Q: What surface does this antibody Fv cover on its target, FK506-binding protein 2 from Saccharomycetales?

The target is: MLSQIWILFTFMVCVIASKSKSDGLKFEITKKIPISKCKLKALPGDMVSVHYTGSLAENGKVFDSSLRRNEPIQFKLGAGQVIAGWEQGITGMCLGEKRTLHIPPELAYGSRGAGGVIPPNAVLDFDVELVDIARN

The starting Fv is: VH: EVQLVQSGAEVKKPGSSVKVSCKASGGNSGNLYISWVRQAPGQGLEWMGVILAIADAINYAQKFQGRVTITADESTSTAYMELSSLRSEDTAVYYCARSFLLLMGSFYWGQGTLVTVSS VL: NFMLTQPHSVSESPGKTVTISCTRSSGNIGSDWVQWYQQRPGSAPTTVIYEDNKRPSGVPDRFSGSIDSSSNSASLTISGLKTEDEADYYCQSFDSSTKYWVFGGGTKLTVL

The two are predicted to dock like this:
Amino acid sequence: MLSQIWILFTFMVCVIASKSKSDGLKFEITKKIPISKCKLKALPGDMVSVHYTGSLAENGKVFDSSLRRNEPIQFKLGAGQVIAGWEQGITGMCLGEKRTLHIPPELAYGSRGAGGVIPPNAVLDFDVELVDIARN
Amino acid sequence: EVQLVQSGAEVKKPGSSVKVSCKASGGNSGNLYISWVRQAPGQGLEWMGVILAIADAINYAQKFQGRVTITADESTSTAYMELSSLRSEDTAVYYCARSFLLLMGSFYWGQGTLVTVSS
Amino acid sequence: NFMLTQPHSVSESPGKTVTISCTRSSGNIGSDWVQWYQQRPGSAPTTVIYEDNKRPSGVPDRFSGSIDSSSNSASLTISGLKTEDEADYYCQSFDSSTKYWVFGGGTKLTVL
Repeated sequence: MLSQIWILFTFMVCVIASKSKSDGLKFEITKKIPISKCKLKALPGDMVSVHYTGSLAENGKVFDSSLRRNEPIQFKLGAGQVIAGWEQGITGMCLGEKRTLHIPPELAYGSRGAGGVIPPNAVLDFDVELVDIARN
Repeated sequence: EVQLVQSGAEVKKPGSSVKVSCKASGGNSGNLYISWVRQAPGQGLEWMGVILAIADAINYAQKFQGRVTITADESTSTAYMELSSLRSEDTAVYYCARSFLLLMGSFYWGQGTLVTVSS
Repeated sequence: NFMLTQPHSVSESPGKTVTISCTRSSGNIGSDWVQWYQQRPGSAPTTVIYEDNKRPSGVPDRFSGSIDSSSNSASLTISGLKTEDEADYYCQSFDSSTKYWVFGGGTKLTVL
């Protein structure tokens, strides 16, 4: 009985670890907002506006940026509208905060990449700035 | 909402060129990752080429290599497709389609531009 | 690069389920994401499935996508068919080696 429970638990852990096999999101805060001035933090369900520059960690090649038109990307946080590394990395940001996100492929585009622009198994770097939060 | 607005219909003579514009609007962020796709009357979708403006990365389908030029102006959020040495078989509706690499499920189509090539 | 092959037409009655196949000629169907587009007569295409099996906001859950590695194909399944589903449907993927966008030939769905 105990050995069967251990076998099932080990199998579930291996399956879960295989499906969630990631080194996890890493980030640095590049512009802090002091706690006393952090009026609003991004939460799931918020409509957020984010300025960003995305590059391949391997070679630093920029593949996307909001800065050329100075027009932030808008999306609903927690709704699966962006890659998982963004959902994790932007949740909890103070309004006005900047971060550099280091996103493993499991939290980005995985082994398939994206449209010939993001290669398979790419680690991505994003500089992000949270510039607006709209909460209903 | 994200919109792609294309220039109006054109009637062209064989041997001439056409340049179709595709202006992105709707307040979303800046990189132009635009594919051009045409559809001849009664036919399927035919990919012509793509531009990723920020990387200056342009790729043309082999069939159109040498006749198509795809460009973008990031400051106006506008992509252009120019097709030269037009023939009657180039009569088609020309679509631009925009992908937001970061926005999942975001593949948006312009309204189409009818180009008619006739003598 | 590879080709994506779809049946030329399919038909089914209202309320029933239809499946439209998209078979990849070489390489693995799972090597890149598959999108599905709906095109009603006289209109531009619209996305109904992205990344193999995900729906954009506003697309009803009776639309579903799947991948079958053994047949090297993608499928669009539409359950509870409505007359408004009558349209042309295209699958699309990417060839990461050439960076080409690859469209299927299209399938005309008739709802009888």

A: It covers a hydrophobic pocket built from strands, loops and a helix, along with a rim carrying several arginines. All structures and outcomes here are computed predictions, not measurements. H: and L: mark the antibody's heavy and light chains, numbered sequentially, and target residues have no prefix. Each variant is compared with the template, the best design so far.

Q: What does H:Y33S do?

A: The predicted effect is strongly negative. This CDR-H1 tyrosine lies against V117 and hydrogen-bonds to the G115 backbone. Serine probably reaches neither, though the variant gives no reliable pose to inspect.

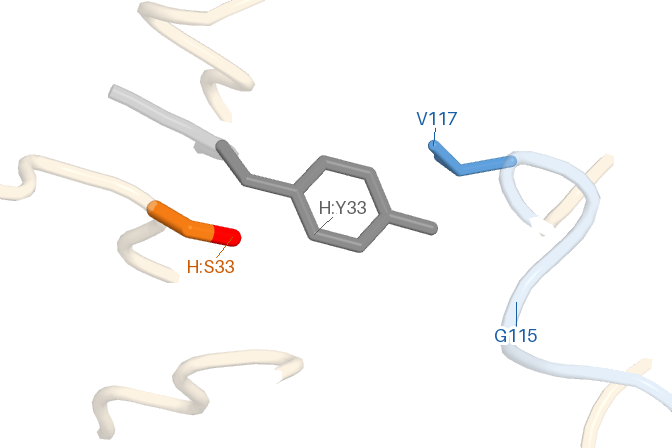
H:Y33S beside G115 and V117, with the old side chain gray, the new one orange and target residues blue. In every panel, a dashed line is a polar contact in that particular model; the text follows the consensus of the predictions, so the two can differ.

Q: And H:L102Y, in CDR-H3?

A: It has a large negative predicted effect. Leucine sits in the pocket among Y52, I73, I83, W86 and F126. With tyrosine, the complex cannot be modelled confidently, perhaps because a rigid, polar-tipped ring fits this space poorly.

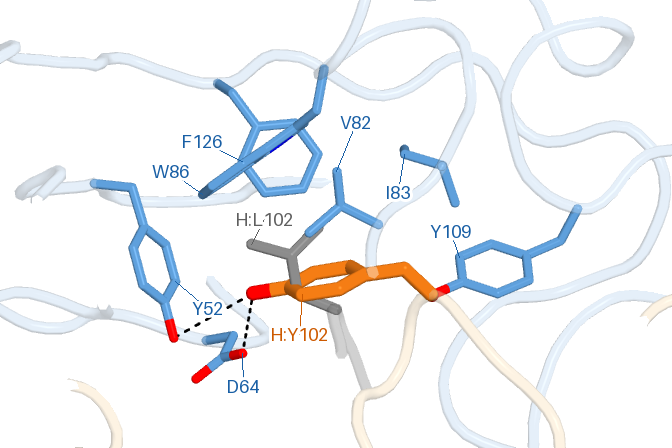
H:L102Y with Y52, I83, W86 and F126.

Q: How does H:N31S fare?

A: The predicted effect is positive, and this variant becomes the template. In CDR-H1, asparagine touches D64 and hydrogen-bonds to the F63 backbone, whereas serine bonds to D64 through its own backbone. H:S29 gains a hydrogen bond to the I73 backbone, while H:E74 loses its salt bridge to R68. The smaller residue may let the loop settle better.

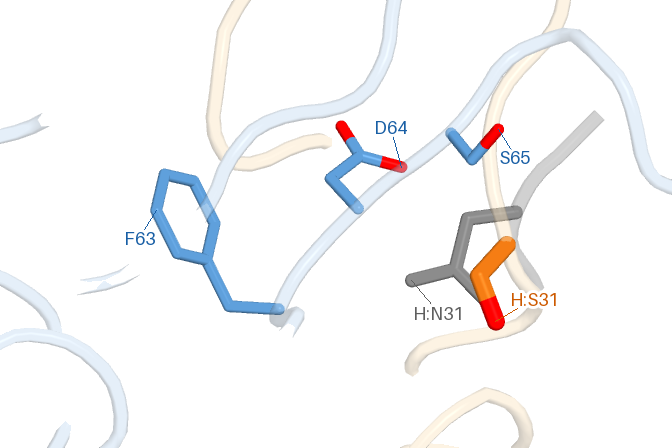
H:N31S with F63, D64 and S65.

Q: What about H:L52K?

A: Its predicted effect is negative. The CDR-H2 leucine rests on F63 and V117. Lysine keeps V117 and adds a hydrogen bond to the G116 backbone, but loses F63. That bond probably does not repay the cost of putting a charge on a nonpolar patch.

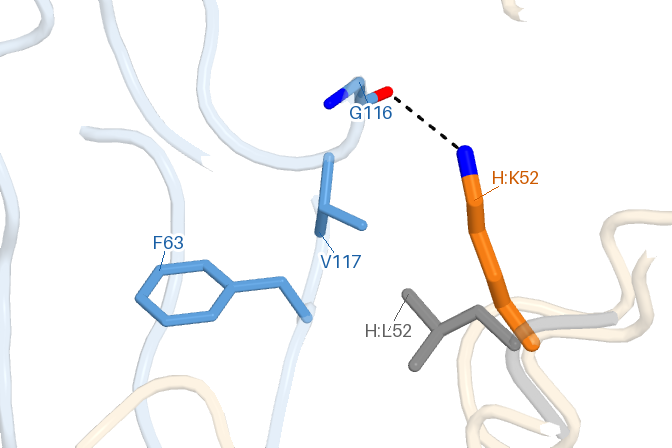
H:L52K with F63, G116 and V117.

Q: What happens with H:Y33H?

A: The prediction is essentially neutral, and the template keeps tyrosine. Histidine loses the G115 hydrogen bond and only grazes V117. Given the serine result, a ring here may matter more than that bond.

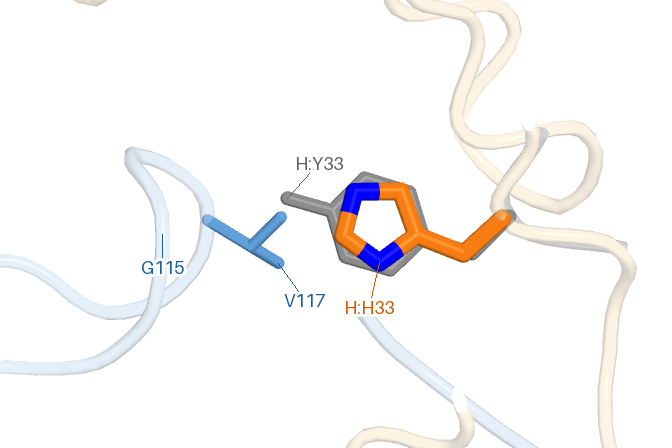
H:Y33H with G115 and V117.

Q: And H:N28D, also in CDR-H1?

A: The effect is predicted to be negative. Asparagine touches I73 and hydrogen-bonds to the Q74 backbone. Aspartate trades these contacts for a bond from its own backbone to R69, and H:S29 gives up E71 while settling against I73. A plausible cause is that aspartate's side chain cannot donate a hydrogen bond as the amide can.

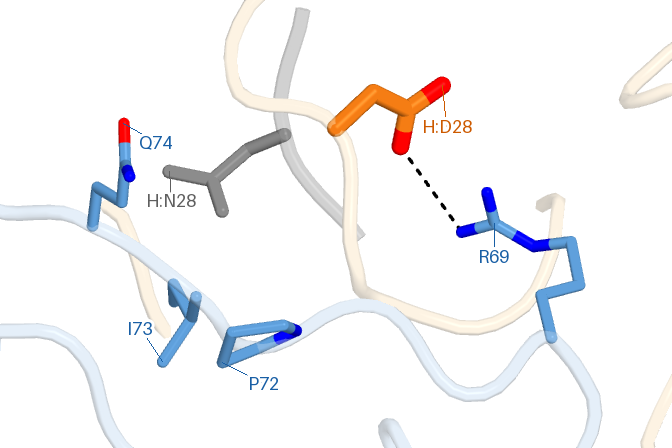
H:N28D with R69, I73 and Q74.

Q: What does H:S31R do?

A: The predicted effect is strongly negative. Serine's backbone bonds to D64, but with arginine no dependable binding geometry emerges. Although its charge could complement D64, arginine may be too long, which fits serine also outdoing asparagine.

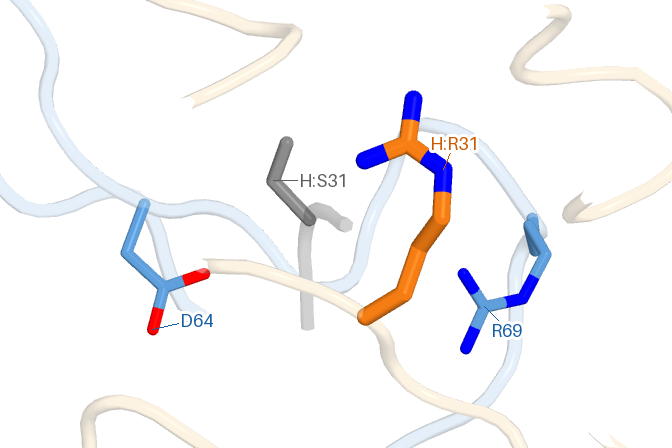
H:S31R laid onto the template's pose, with D64 and R69.

Q: On the light chain, what about L:W33S?

A: The predicted effect is about neutral, so tryptophan stays. This framework residue lies against R112, which serine scarcely reaches. That packing apparently contributes little.

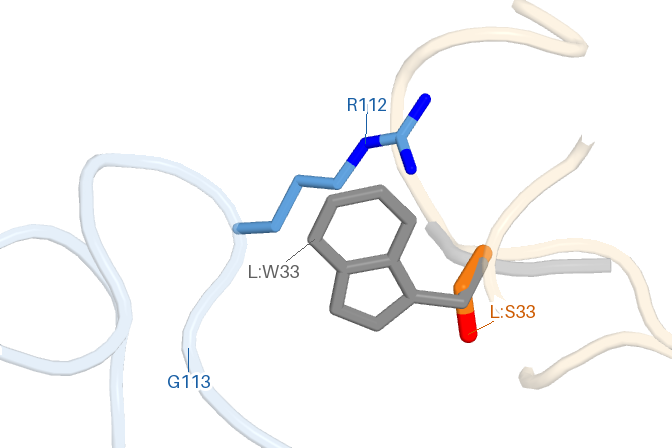
L:W33S with R112 and G113.

Q: How does H:L101W fare?

A: It comes out negative in the prediction. The CDR-H3 leucine touches V117 and bonds through its backbone to Y109. Tryptophan keeps both and adds packing against F63, D64 and Y109. In CDR-H1, H:S31 gains contacts with D64, while H:S29 gains a bond to R69 but loses its hold on E71 and I73. This rearrangement may cost more than the extra packing returns.

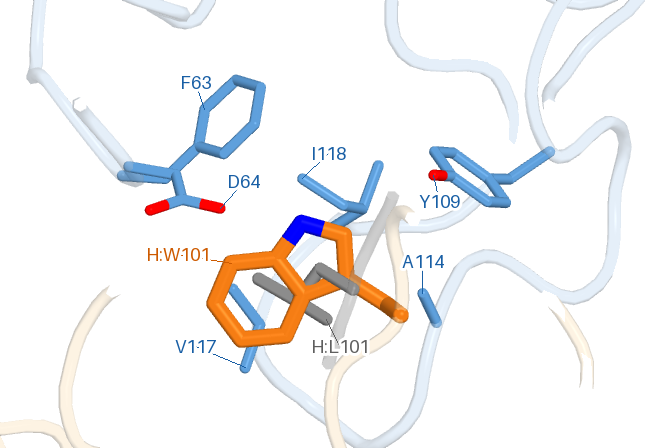
H:L101W with F63, D64, Y109 and V117.

Q: And H:N28W?

A: A large negative effect is predicted. Asparagine contacts I73 and the Q74 backbone, while the tryptophan variant cannot be placed with confidence. Together with the aspartate result, this suggests a preference for a compact, neutral polar group.

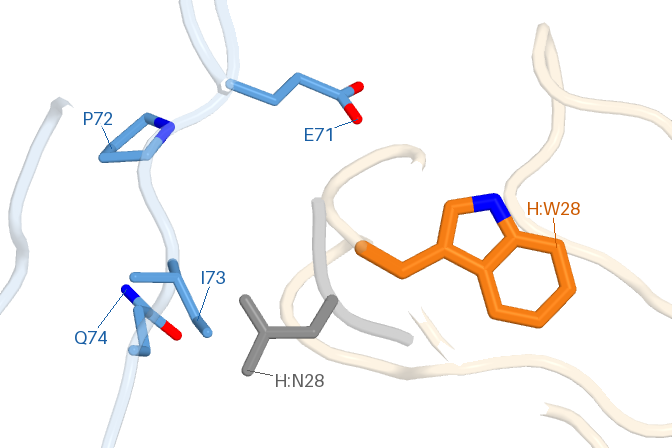
H:N28W with E71, P72, I73 and Q74.

Q: What happens with H:G30K?

A: Its predicted effect is strongly negative. The backbone of this CDR-H1 glycine hydrogen-bonds to R69, and lysine leaves the pose unresolved. Repulsion from R68 and R69 is one possible cause, and crowding is another.

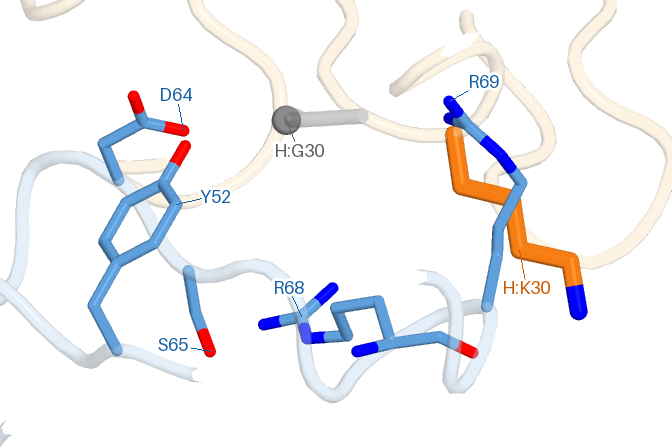
H:G30K laid onto the template's pose, with D64, R68 and R69.

Q: What about the opposite charge, H:G30D?

A: That is also predicted to be strongly negative. Aspartate could in principle pair with R69, glycine's partner, yet no trustworthy pose results. Charge alone is therefore an unlikely explanation.

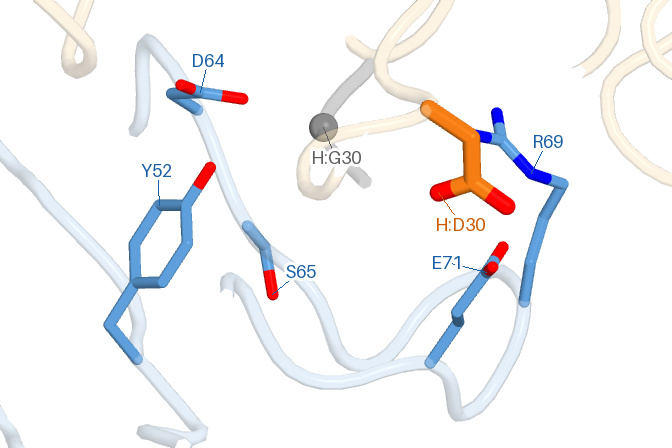
H:G30D laid onto the template's pose, with D64, R69 and E71.

Q: Back in the pocket, what does H:L102W do?

A: The predicted effect is large and negative. In this template, leucine nestles among Y52, I73, V82, I83 and W86. Tryptophan, like tyrosine, yields no convincing complex, suggesting that large rings do not fit from this position.

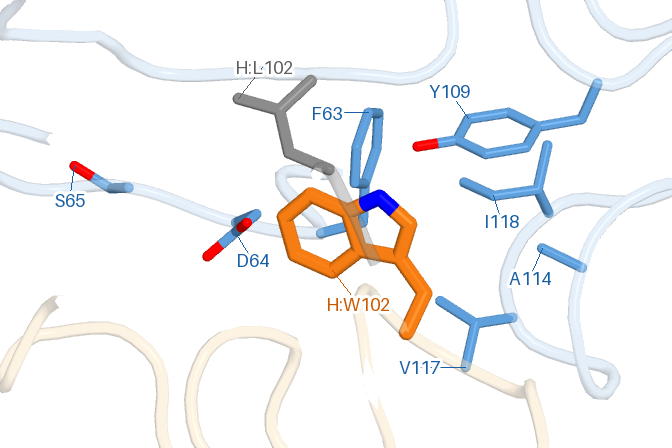
H:L102W laid onto the template's pose, with F63, D64, Y109 and V117.

Q: And H:G30L?

A: The prediction is strongly negative. The pose is too uncertain to tell whether the backbone bond to R69 survives. With positive, negative and nonpolar replacements all faring badly, the loop probably needs glycine's small size or backbone flexibility.

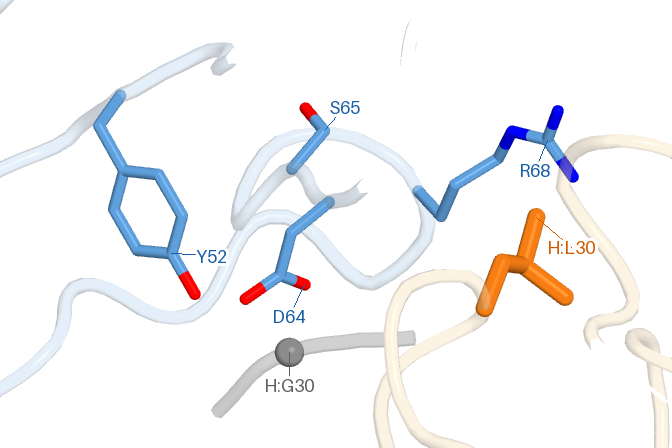
H:G30L laid onto the template's pose, with Y52, D64, S65 and R68.

Q: How does H:M104L fare?

A: It has a positive predicted effect and joins H:N31S in the template. At this CDR-H3 position, both residues form a backbone-to-backbone hydrogen bond with Q81 and touch Q81 and V82. Leucine also reaches I83, although H:S29 loses its bond to I73. A branched, less flexible side chain may suit this nonpolar edge of the pocket.

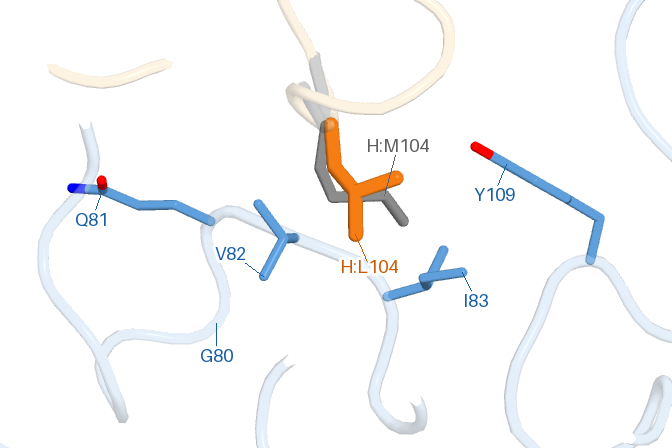
H:M104L with Q81, V82 and I83.

Q: What about H:I54Q?

A: The predicted effect is negative. The CDR-H2 isoleucine lies across V62, F63, D64, S65 and R68. Glutamine retains only the D64 packing, with a bond from its backbone to R68. Elsewhere, H:L102 loses I83, and H:R98 is no longer near the like-charged R69. The lost packing seems to outweigh any relief from repulsion.

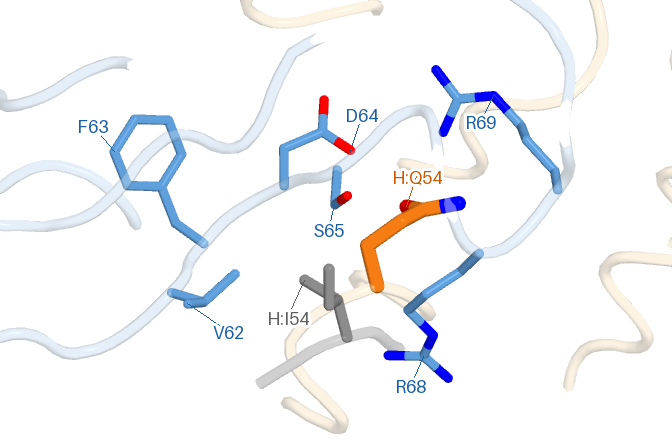
H:I54Q with V62, F63, D64, S65 and R68.

Q: And H:L102I?

A: The effect is predicted to be positive, and the mutation is kept. Isoleucine preserves the contacts with Y52, I73, W86 and F126 and exchanges I83 for V82. That swap does not clearly explain the gain, though branching nearer the backbone may match the pocket better.

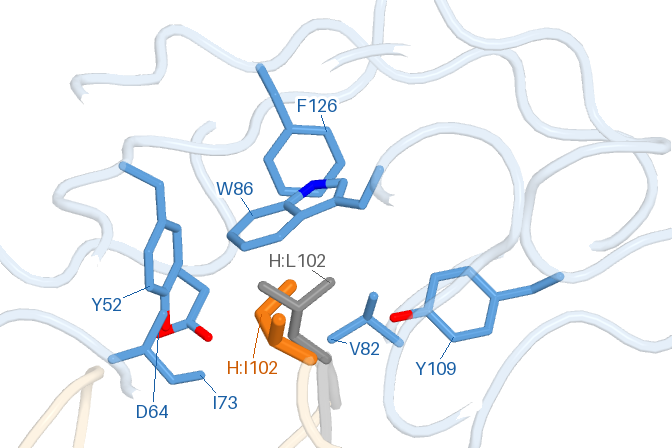
H:L102I with Y52, I73, V82, W86 and F126.

Q: Which design is best overall?

A: The one combining H:N31S, H:M104L and H:L102I. It is predicted to be far better than the start, with a confidently modelled interface.

Its sequence is: VH: EVQLVQSGAEVKKPGSSVKVSCKASGGNSGSLYISWVRQAPGQGLEWMGVILAIADAINYAQKFQGRVTITADESTSTAYMELSSLRSEDTAVYYCARSFLILLGSFYWGQGTLVTVSS VL: NFMLTQPHSVSESPGKTVTISCTRSSGNIGSDWVQWYQQRPGSAPTTVIYEDNKRPSGVPDRFSGSIDSSSNSASLTISGLKTEDEADYYCQSFDSSTKYWVFGGGTKLTVL

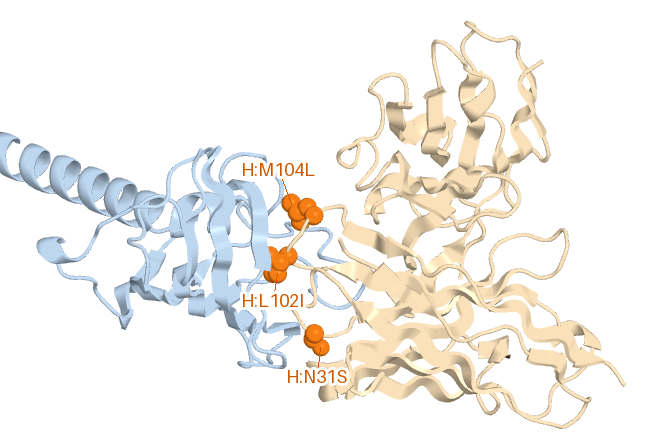
The whole final complex, with the target pale blue, the binder pale orange and side chains that differ from the start as orange spheres.

Q: What does this target want from a binder?

A: The predictions favor medium-sized aliphatic side chains in and around the pocket: H:I102 inside it, H:L104 against V82 and I83, and H:L101 against V117. They also favor nonpolar packing from CDR-H2, through H:L52 and H:I54. Along the rim near D64, R69 and Q74, they prefer small, neutral residues in CDR-H1, namely H:N28, H:G30 and H:S31. A ring seems useful at H:33, where tyrosine and histidine do about equally well, while the one at L:33 appears dispensable.

The predictions disfavor large aromatics at H:28, H:101 and H:102, a charge at H:28 or H:52, a long side chain at H:31, a polar one at H:54, and every tested replacement of H:G30. On this surface, fit appears to count for more than added contacts.